The target is an SH3b domain-containing protein from Rhodospirillaceae.

Target sequence: MPPVARLIRCFFPRGATLVALLLLAQAAVAAESSGLPLPRFVSLRSDEVNLRTGPGVRYPVDWIYTRRDLPVEVIAEFETWRKIRDWQGTEGWVHQSMLAARRMVVVVGSQRRLRAEPDDKALSLALIDPNVTGRLLGCPRSKSYCRVEIENIQGWLKRDEFWGVYQTEYIE

Starting minibinder: MVEKKPVLTVPKEKAEEVLKLKEFDQSNIRVSPFSLYGGGGEDPDTVIFELPPKGYEAIKEELKKKVEELKKK

Predicted starting complex, target first:
């Protein structure tokens, strides 16, 4: 009588193996999660940040950021490393210690009106050049505007006048 | 207002060879003052060259090819 009992036992362990693989997959997902959403906006903590081609000091630096408080988008994570994307489309890896959760925006396109109210007819408080950064204060659900602070002036920009928030993101 | 600089990272043992390349002498390429610093630690076995903001992609690719040729020695 050839190995019918072995075949049956191998078949039954497949069920236990599948459960073990599912448990390992759940543990792997939990171990890989920083507890923070992807993608997400964060900002540069330092005015000297190496942007590397991969997640580790062994990977060559392709860019060096020279300005603190630039908004960047985290699009992937690996251990203590974060893959980021900037408003110019440049991607690369930075160490998590170079990032801050502080939300920032950067003006894009052309010179923009920083408005006293979230309204096209509102008084202009300032004219803001492209590449100027500011702090994100809020994005109300009922408005196509976000409230920002640029050089200690609080005002309103339209959502398409800057980079640093998602189209469906509301911040009260 | 410069937000970021394009760079090329090479192994330290190749850095002198890169400095001797004709491409290096004819462009505004220089050793980065950031070679010894940067977030997440520095690799002491590499040298960082700062590239000009215009035309850096072509210069980077040419220098990479020359560095690869040096490996055949």
């Amino acid at each position: 009588m050839p190995p019918v009992a072995r075949l049956i036992r191998c078949f039954f362990p497949r069920g236990a193996t599948l459960v073990a693989l599912l448990l390992l997959a759940q543990a792997a997902v939990a171990a890989e999660s920083s507890g923070l959403p992807l993608p997400r906006f964060v900002s540069l903590r330092s005015d000297e940040v190496n942007l590397r081609t991969g997640p580790g000091v062994r990977y060559p630096v392709d860019w060096i950021y020279t300005r603190r408080d630039l908004p960047v988008e985290v699009i992937a994570e690996f251990e203590t490393w974060r893959k980021i994307r900037d408003w110019q489309g440049t991607e690369g890896w930075v160490h998590q210690s170079m990032l801050a959760a502080r939300r920032m925006v950067v003006v894009v396109g052309s010179q923009r009106r920083l408005r006293a109210e979230p309204d096209d007819k509102a008084l202009s408080l300032a004219l803001i050049d492209p590449n100027v950064t500011g702090r994100l204060l809020g994005c109300p659900r009922s408005k196509s505007y976000c409230r920002v602070e640029i050089e200690n002036i609080q005002g309103w920009l339209k959502r398409d006048e800057f980079w640093g928030v998602y189209q469906t993101e509301y911040i009260e | 207002m410069v937000e970021k600089k394009p760079v090329l990272t090479v192994p330290k043992e190749k850095a002198e060879e890169v400095l001797k390349l004709k491409e290096f002498d004819q462009s505004n390429i220089r050793v980065s003052p950031f070679s010894l610093y940067g977030g997440g630690g520095e690799d002491p076995d590499t040298v960082i060259f700062e590239l000009p903001p215009k035309g850096y992609e072509a210069i980077k690719e040419e220098l990479k090819k020359k560095v690869e040729e040096l490996k055949k020695k």

All structures and effects on binding described here are computed predictions, not measurements.

## Candidate 1

What happens when the starting binder takes the substitutions E3F, K4M and Y56L?

Prediction: It underperforms in silico. In the binder, Phe3 keeps the backbone hydrogen bonds to target Thr66 but loses Glu3's salt bridge to Arg67. Binder Met4 still lies against target Trp63 and Tyr65, without lysine's bonds to Asp86, Gln88 and Thr90, and Y56L removes a contact with target Trp63. Any of these losses could contribute.

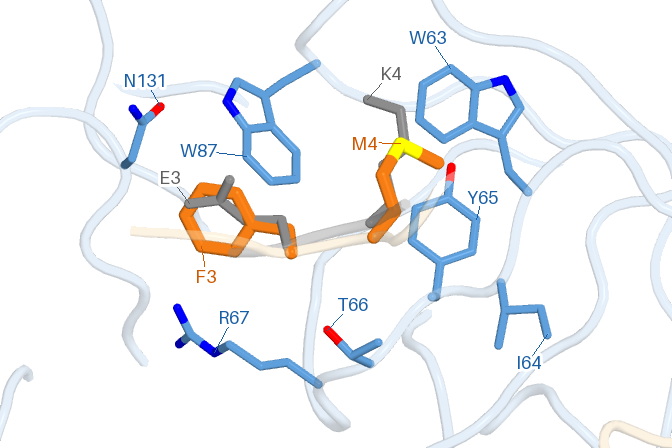
E3F and K4M near target Trp63, Tyr65 and Arg67, with old side chains gray, new ones orange and target residues blue. Dashes in these pictures mark polar contacts in a single prediction; the text counts only contacts that most of the models share.

## Candidate 2

Back on the starting design, how do K5E, V7L and G41A fare?

Prediction: Predicted binding is greatly reduced, and no reliable bound structure emerges. Originally, binder Lys5 and Val7 pair backbone to backbone with target Ile64 and Asp62, with the valine nestled against target residues 61 to 64. Disturbed strand pairing is plausible, but no substitution can be singled out.

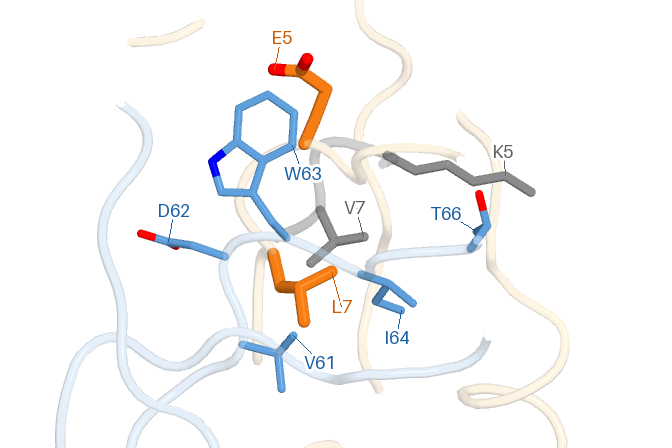
V7L and K5E overlaid on the earlier pose, beside target Val61, Trp63 and Ile64.

## Candidate 3

What about E3I, K4E and G41W together?

Prediction: The set is predicted to be strongly deleterious, leaving the binder's placement uncertain. It removes the charges that pair with target Arg67 and Asp86, and adds bulk where the binder's backbone bonds to target Arg52. The effects cannot be separated here.

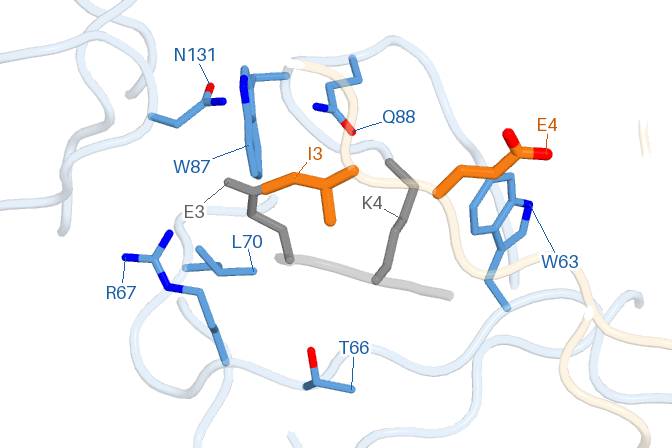
E3I and K4E superimposed on the earlier pose, near target Trp63, Arg67 and Trp87.

## Candidate 4

How does the binder respond to E3K, G38L and E42Q?

Prediction: It is predicted to bind far more weakly, with no dependable picture of the complex. Binder Lys3 might repel target Arg67, the glutamate's former partner. However, binder Gly38 grazes target Asn50 and binder Glu42 hydrogen-bonds to it, so those substitutions may matter too.

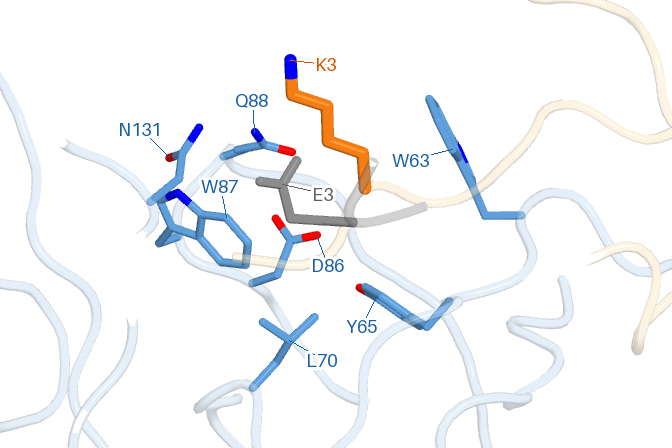
E3K laid onto the earlier pose, near target Leu70, Trp87 and Asn131.

## Candidate 5

What follows from pairing K4E with P6K?

Prediction: This candidate underperforms badly in silico, and its new contacts cannot be trusted. Binder Lys4 and Pro6 both rest against target Trp63, and the lysine also pairs with target Asp86. A positive charge two positions along evidently does not rescue the design.

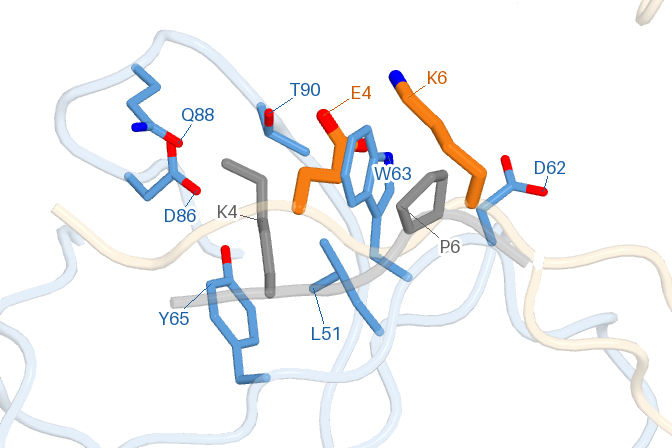
K4E and P6K overlaid on the earlier pose, near target Trp63, Tyr65 and Asp86.

## Candidate 6

What does K4D do alone?

Prediction: It is predicted to be very harmful, enough by itself to leave the docking unresolved. Aspartate is short and negative, whereas lysine reaches past target Trp63 and Tyr65 to acidic Asp86. Charge repulsion would explain why every candidate with an acid here fares worse than the one with neutral methionine.

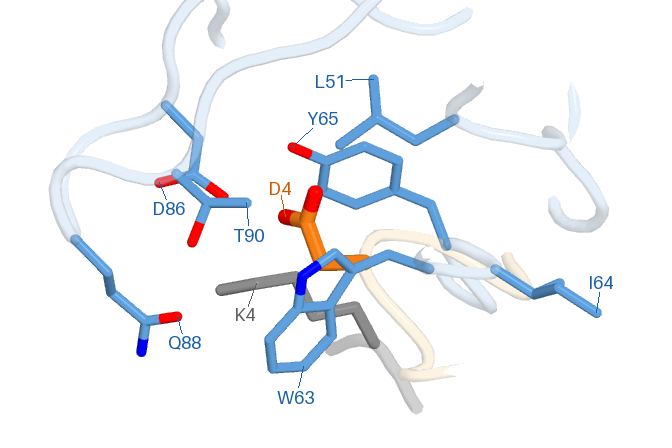
K4D placed on the earlier pose, near target Asp86, Gln88 and Thr90.

## Candidate 7

In a binder loop, what is the effect of D43L?

Prediction: Predicted binding is essentially unchanged. Binder Asp43 only brushes target Val57 and Arg58, whereas leucine settles against both. Meanwhile, binder Glu3 loses its salt bridge to target Arg67, so gain and loss may cancel. The starting sequence remains the working design.

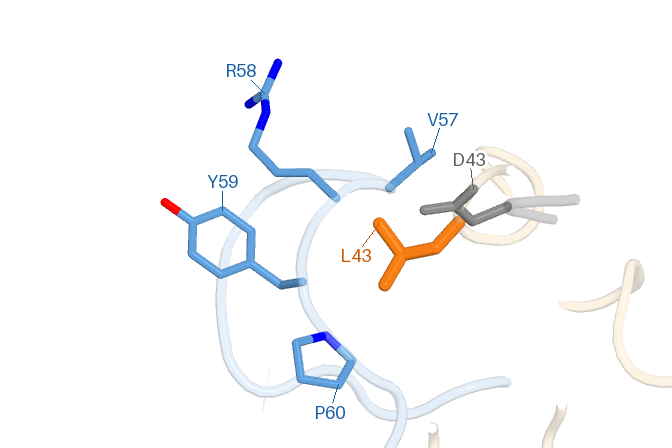
D43L beside target Val57, Arg58, Tyr59 and Pro60.

## Candidate 8

Where do V7K and E42D lead?

Prediction: The pair is predicted to be strongly deleterious, and no convincing complex forms. V7K puts a long, charged side chain where a compact, strand-favoring valine meets target Val61, Trp63 and Ile64. That seems a poor fit, although E42D also shortens the side chain that bonds to target Asn50.

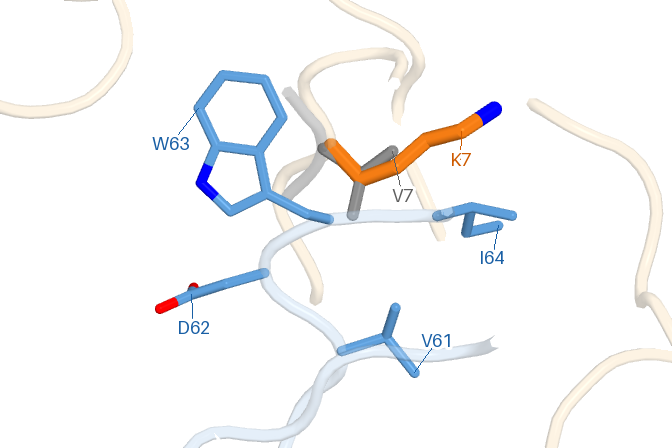
V7K beside target Val61, Asp62, Trp63 and Ile64.

## Candidate 9

What if G41Q gives a loop glycine a side chain?

Prediction: The substitution is predicted to be neutral and is not kept. The backbone hydrogen bond to target Arg52 fades to a glancing contact, while binder Tyr37 gains contacts with target Trp81 and His95. Glycine therefore seems dispensable here.

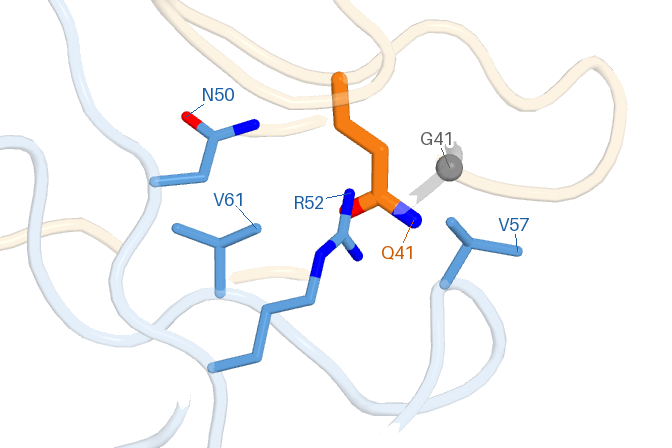
G41Q near target Asn50, Arg52 and Val57, with the old binder laid onto the new pose.

## Candidate 10

How does L36N, in the same loop, compare?

Prediction: It outperforms the working design in silico and replaces it. Binder Leu36 has no stable contact with the target, and asparagine only skims target Asn50. A polar residue may suit the loop better, but so light a contact does not explain the gain.

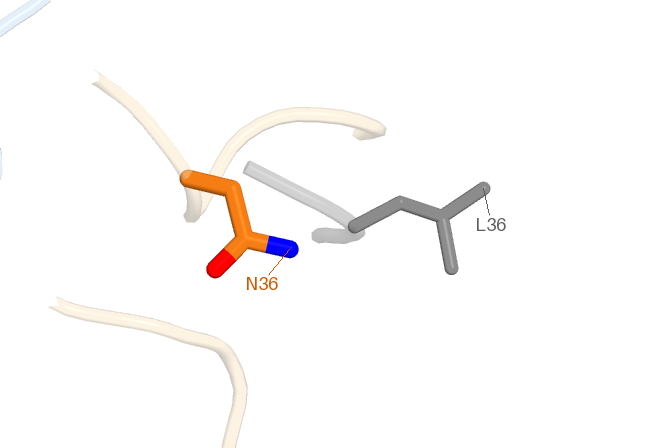
L36N, with the old binder laid onto the new pose and no target residue close enough to draw.

## Candidate 11

With L36N in place, what do K5P, F34Y and K60A do?

Prediction: Predicted binding is sharply reduced, and the bound arrangement becomes uncertain. Proline lacks a backbone amide hydrogen, so it may break the pairing of binder Lys5 with target Ile64. K60A also removes the charge that meets target Asp62, and F34Y alters a ring touching target Glu48, so the cause stays open.

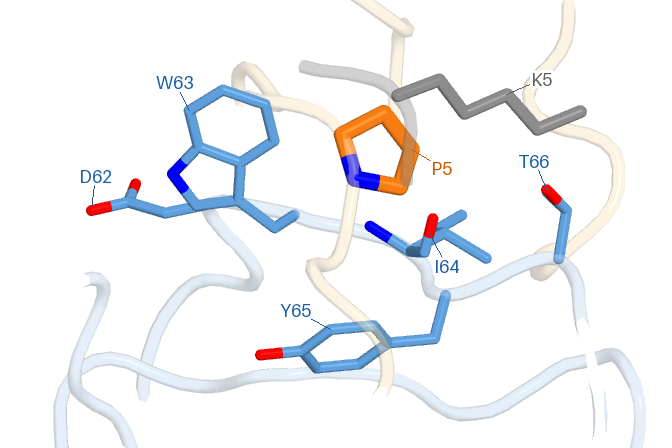
K5P superimposed on the earlier pose, beside target Trp63, Ile64 and Thr66.

## Candidate 12

What comes of combining L19K, F34D and Y37L?

Prediction: This candidate is predicted to bind more tightly and becomes the working design. Binder Phe34 and Tyr37 both lean on target Glu48, which their replacements scarcely reach, and the new leucine also grazes target Met98. Binder position 19 makes no lasting contact either way. These rings appear unnecessary, but the contacts do not account for the improvement.

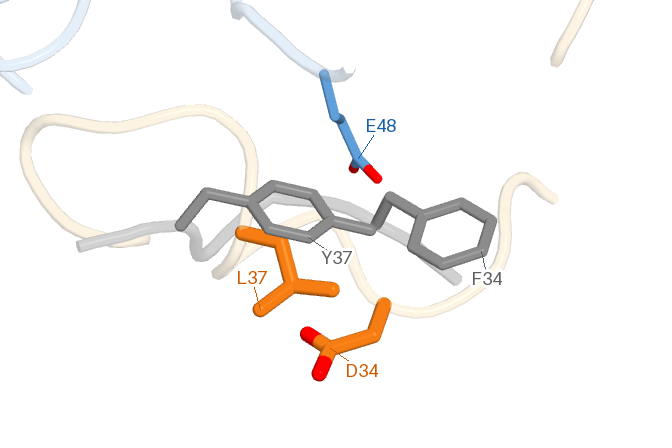
Y37L and F34D near target Glu48, with the old binder laid onto the new pose.

## Candidate 13

How does this working design take G38T and G40L?

Prediction: It is predicted to bind much more weakly. Binder Thr38 touches target Asn50 but loses glycine's backbone pairing with it, while binder Leu40 lies against target Val57, Trp81 and His95. Backbone bonds from binder Ser35 and Gly41 to target Asn50 and Arg52, respectively, also vanish. The added bulk probably reshapes the loop, costing more than the packing repays.

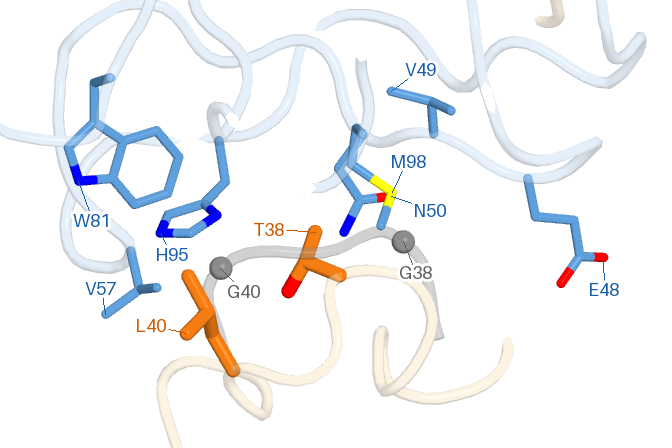
G38T and G40L near target Asn50, Val57, Trp81 and His95.

## Candidate 14

What should we expect from P6Y, S32W and G41M?

Prediction: Together they are predicted to be very harmful. Each adds packing against the target: P6Y with Asp62, S32W with Glu48 and Ile64, and G41M with Val57, Trp81 and His95. Yet binder Lys5 and Tyr56 lose their packing against target Ile64 and Trp63, and binder Ser35 loses its bond to target Asn50. Larger side chains may displace more useful contacts.

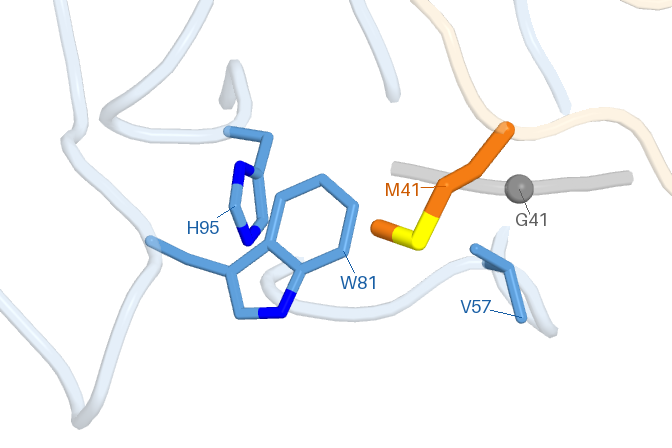
G41M beside target Val57, Trp81 and His95.

## Candidate 15

What is the result of Q26F with E62K?

Prediction: Predicted binding is improved, and both substitutions are kept. Neither binder position steadily contacts the target, before or after. Elsewhere, binder Asp34 gains a salt bridge to target Arg52 as binder Gly41 loses its bond to that arginine, and binder Met1 leaves target Arg67. The benefit is presumably indirect and cannot be assigned to either substitution.

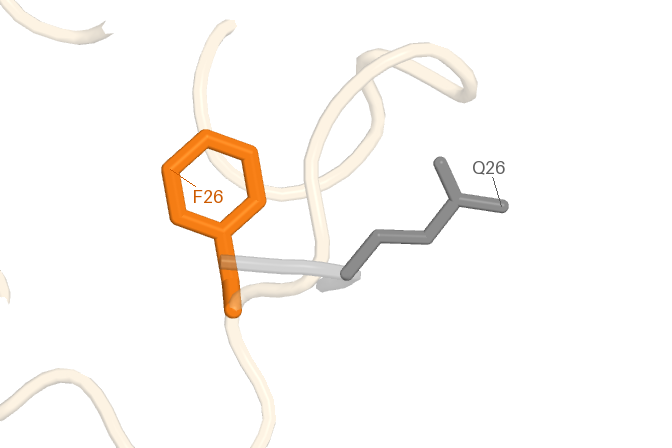
Q26F, with the old binder laid onto the new pose and no target residue near enough to show.

## What the target wants

Candidate 15 is the best design overall. Carrying L19K, Q26F, F34D, L36N, Y37L and E62K, it far outperforms the start in silico, with a confidently modelled interface.

Final sequence: MVEKKPVLTVPKEKAEEVKKLKEFDFSNIRVSPDSNLGGGGEDPDTVIFELPPKGYEAIKEKLKKKVEELKKK

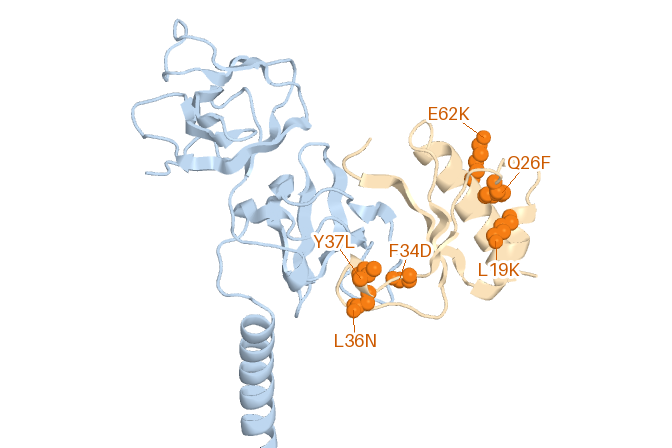
The final complex, with the target pale blue, the binder pale orange and side chains that differ from the start as orange spheres.

The predictions favor a binder whose backbone at positions 3, 5 and 7 pairs with target Thr66, Ile64 and Asp62. The clearest side-chain preference is a long, positive residue at binder position 4, reaching target Asp86, Gln88 and Thr90. With less certainty, they favor a compact hydrophobic residue at binder position 7, binder Pro6 and Tyr56 against target Trp63, and binder Glu3 and Lys60 opposite target Arg67 and Asp62.

In the binder's loop, the favored design has asparagine at 36, an acid at 34 facing target Arg52, and Ser35 and Gly38 offering their backbones to target Asn50. Above all, the predictions argue against an acid at binder position 4. Combined substitutions also caution against proline at 5, lysine at 7, and bulk at 38 and 40 that trades backbone hydrogen bonds for extra packing.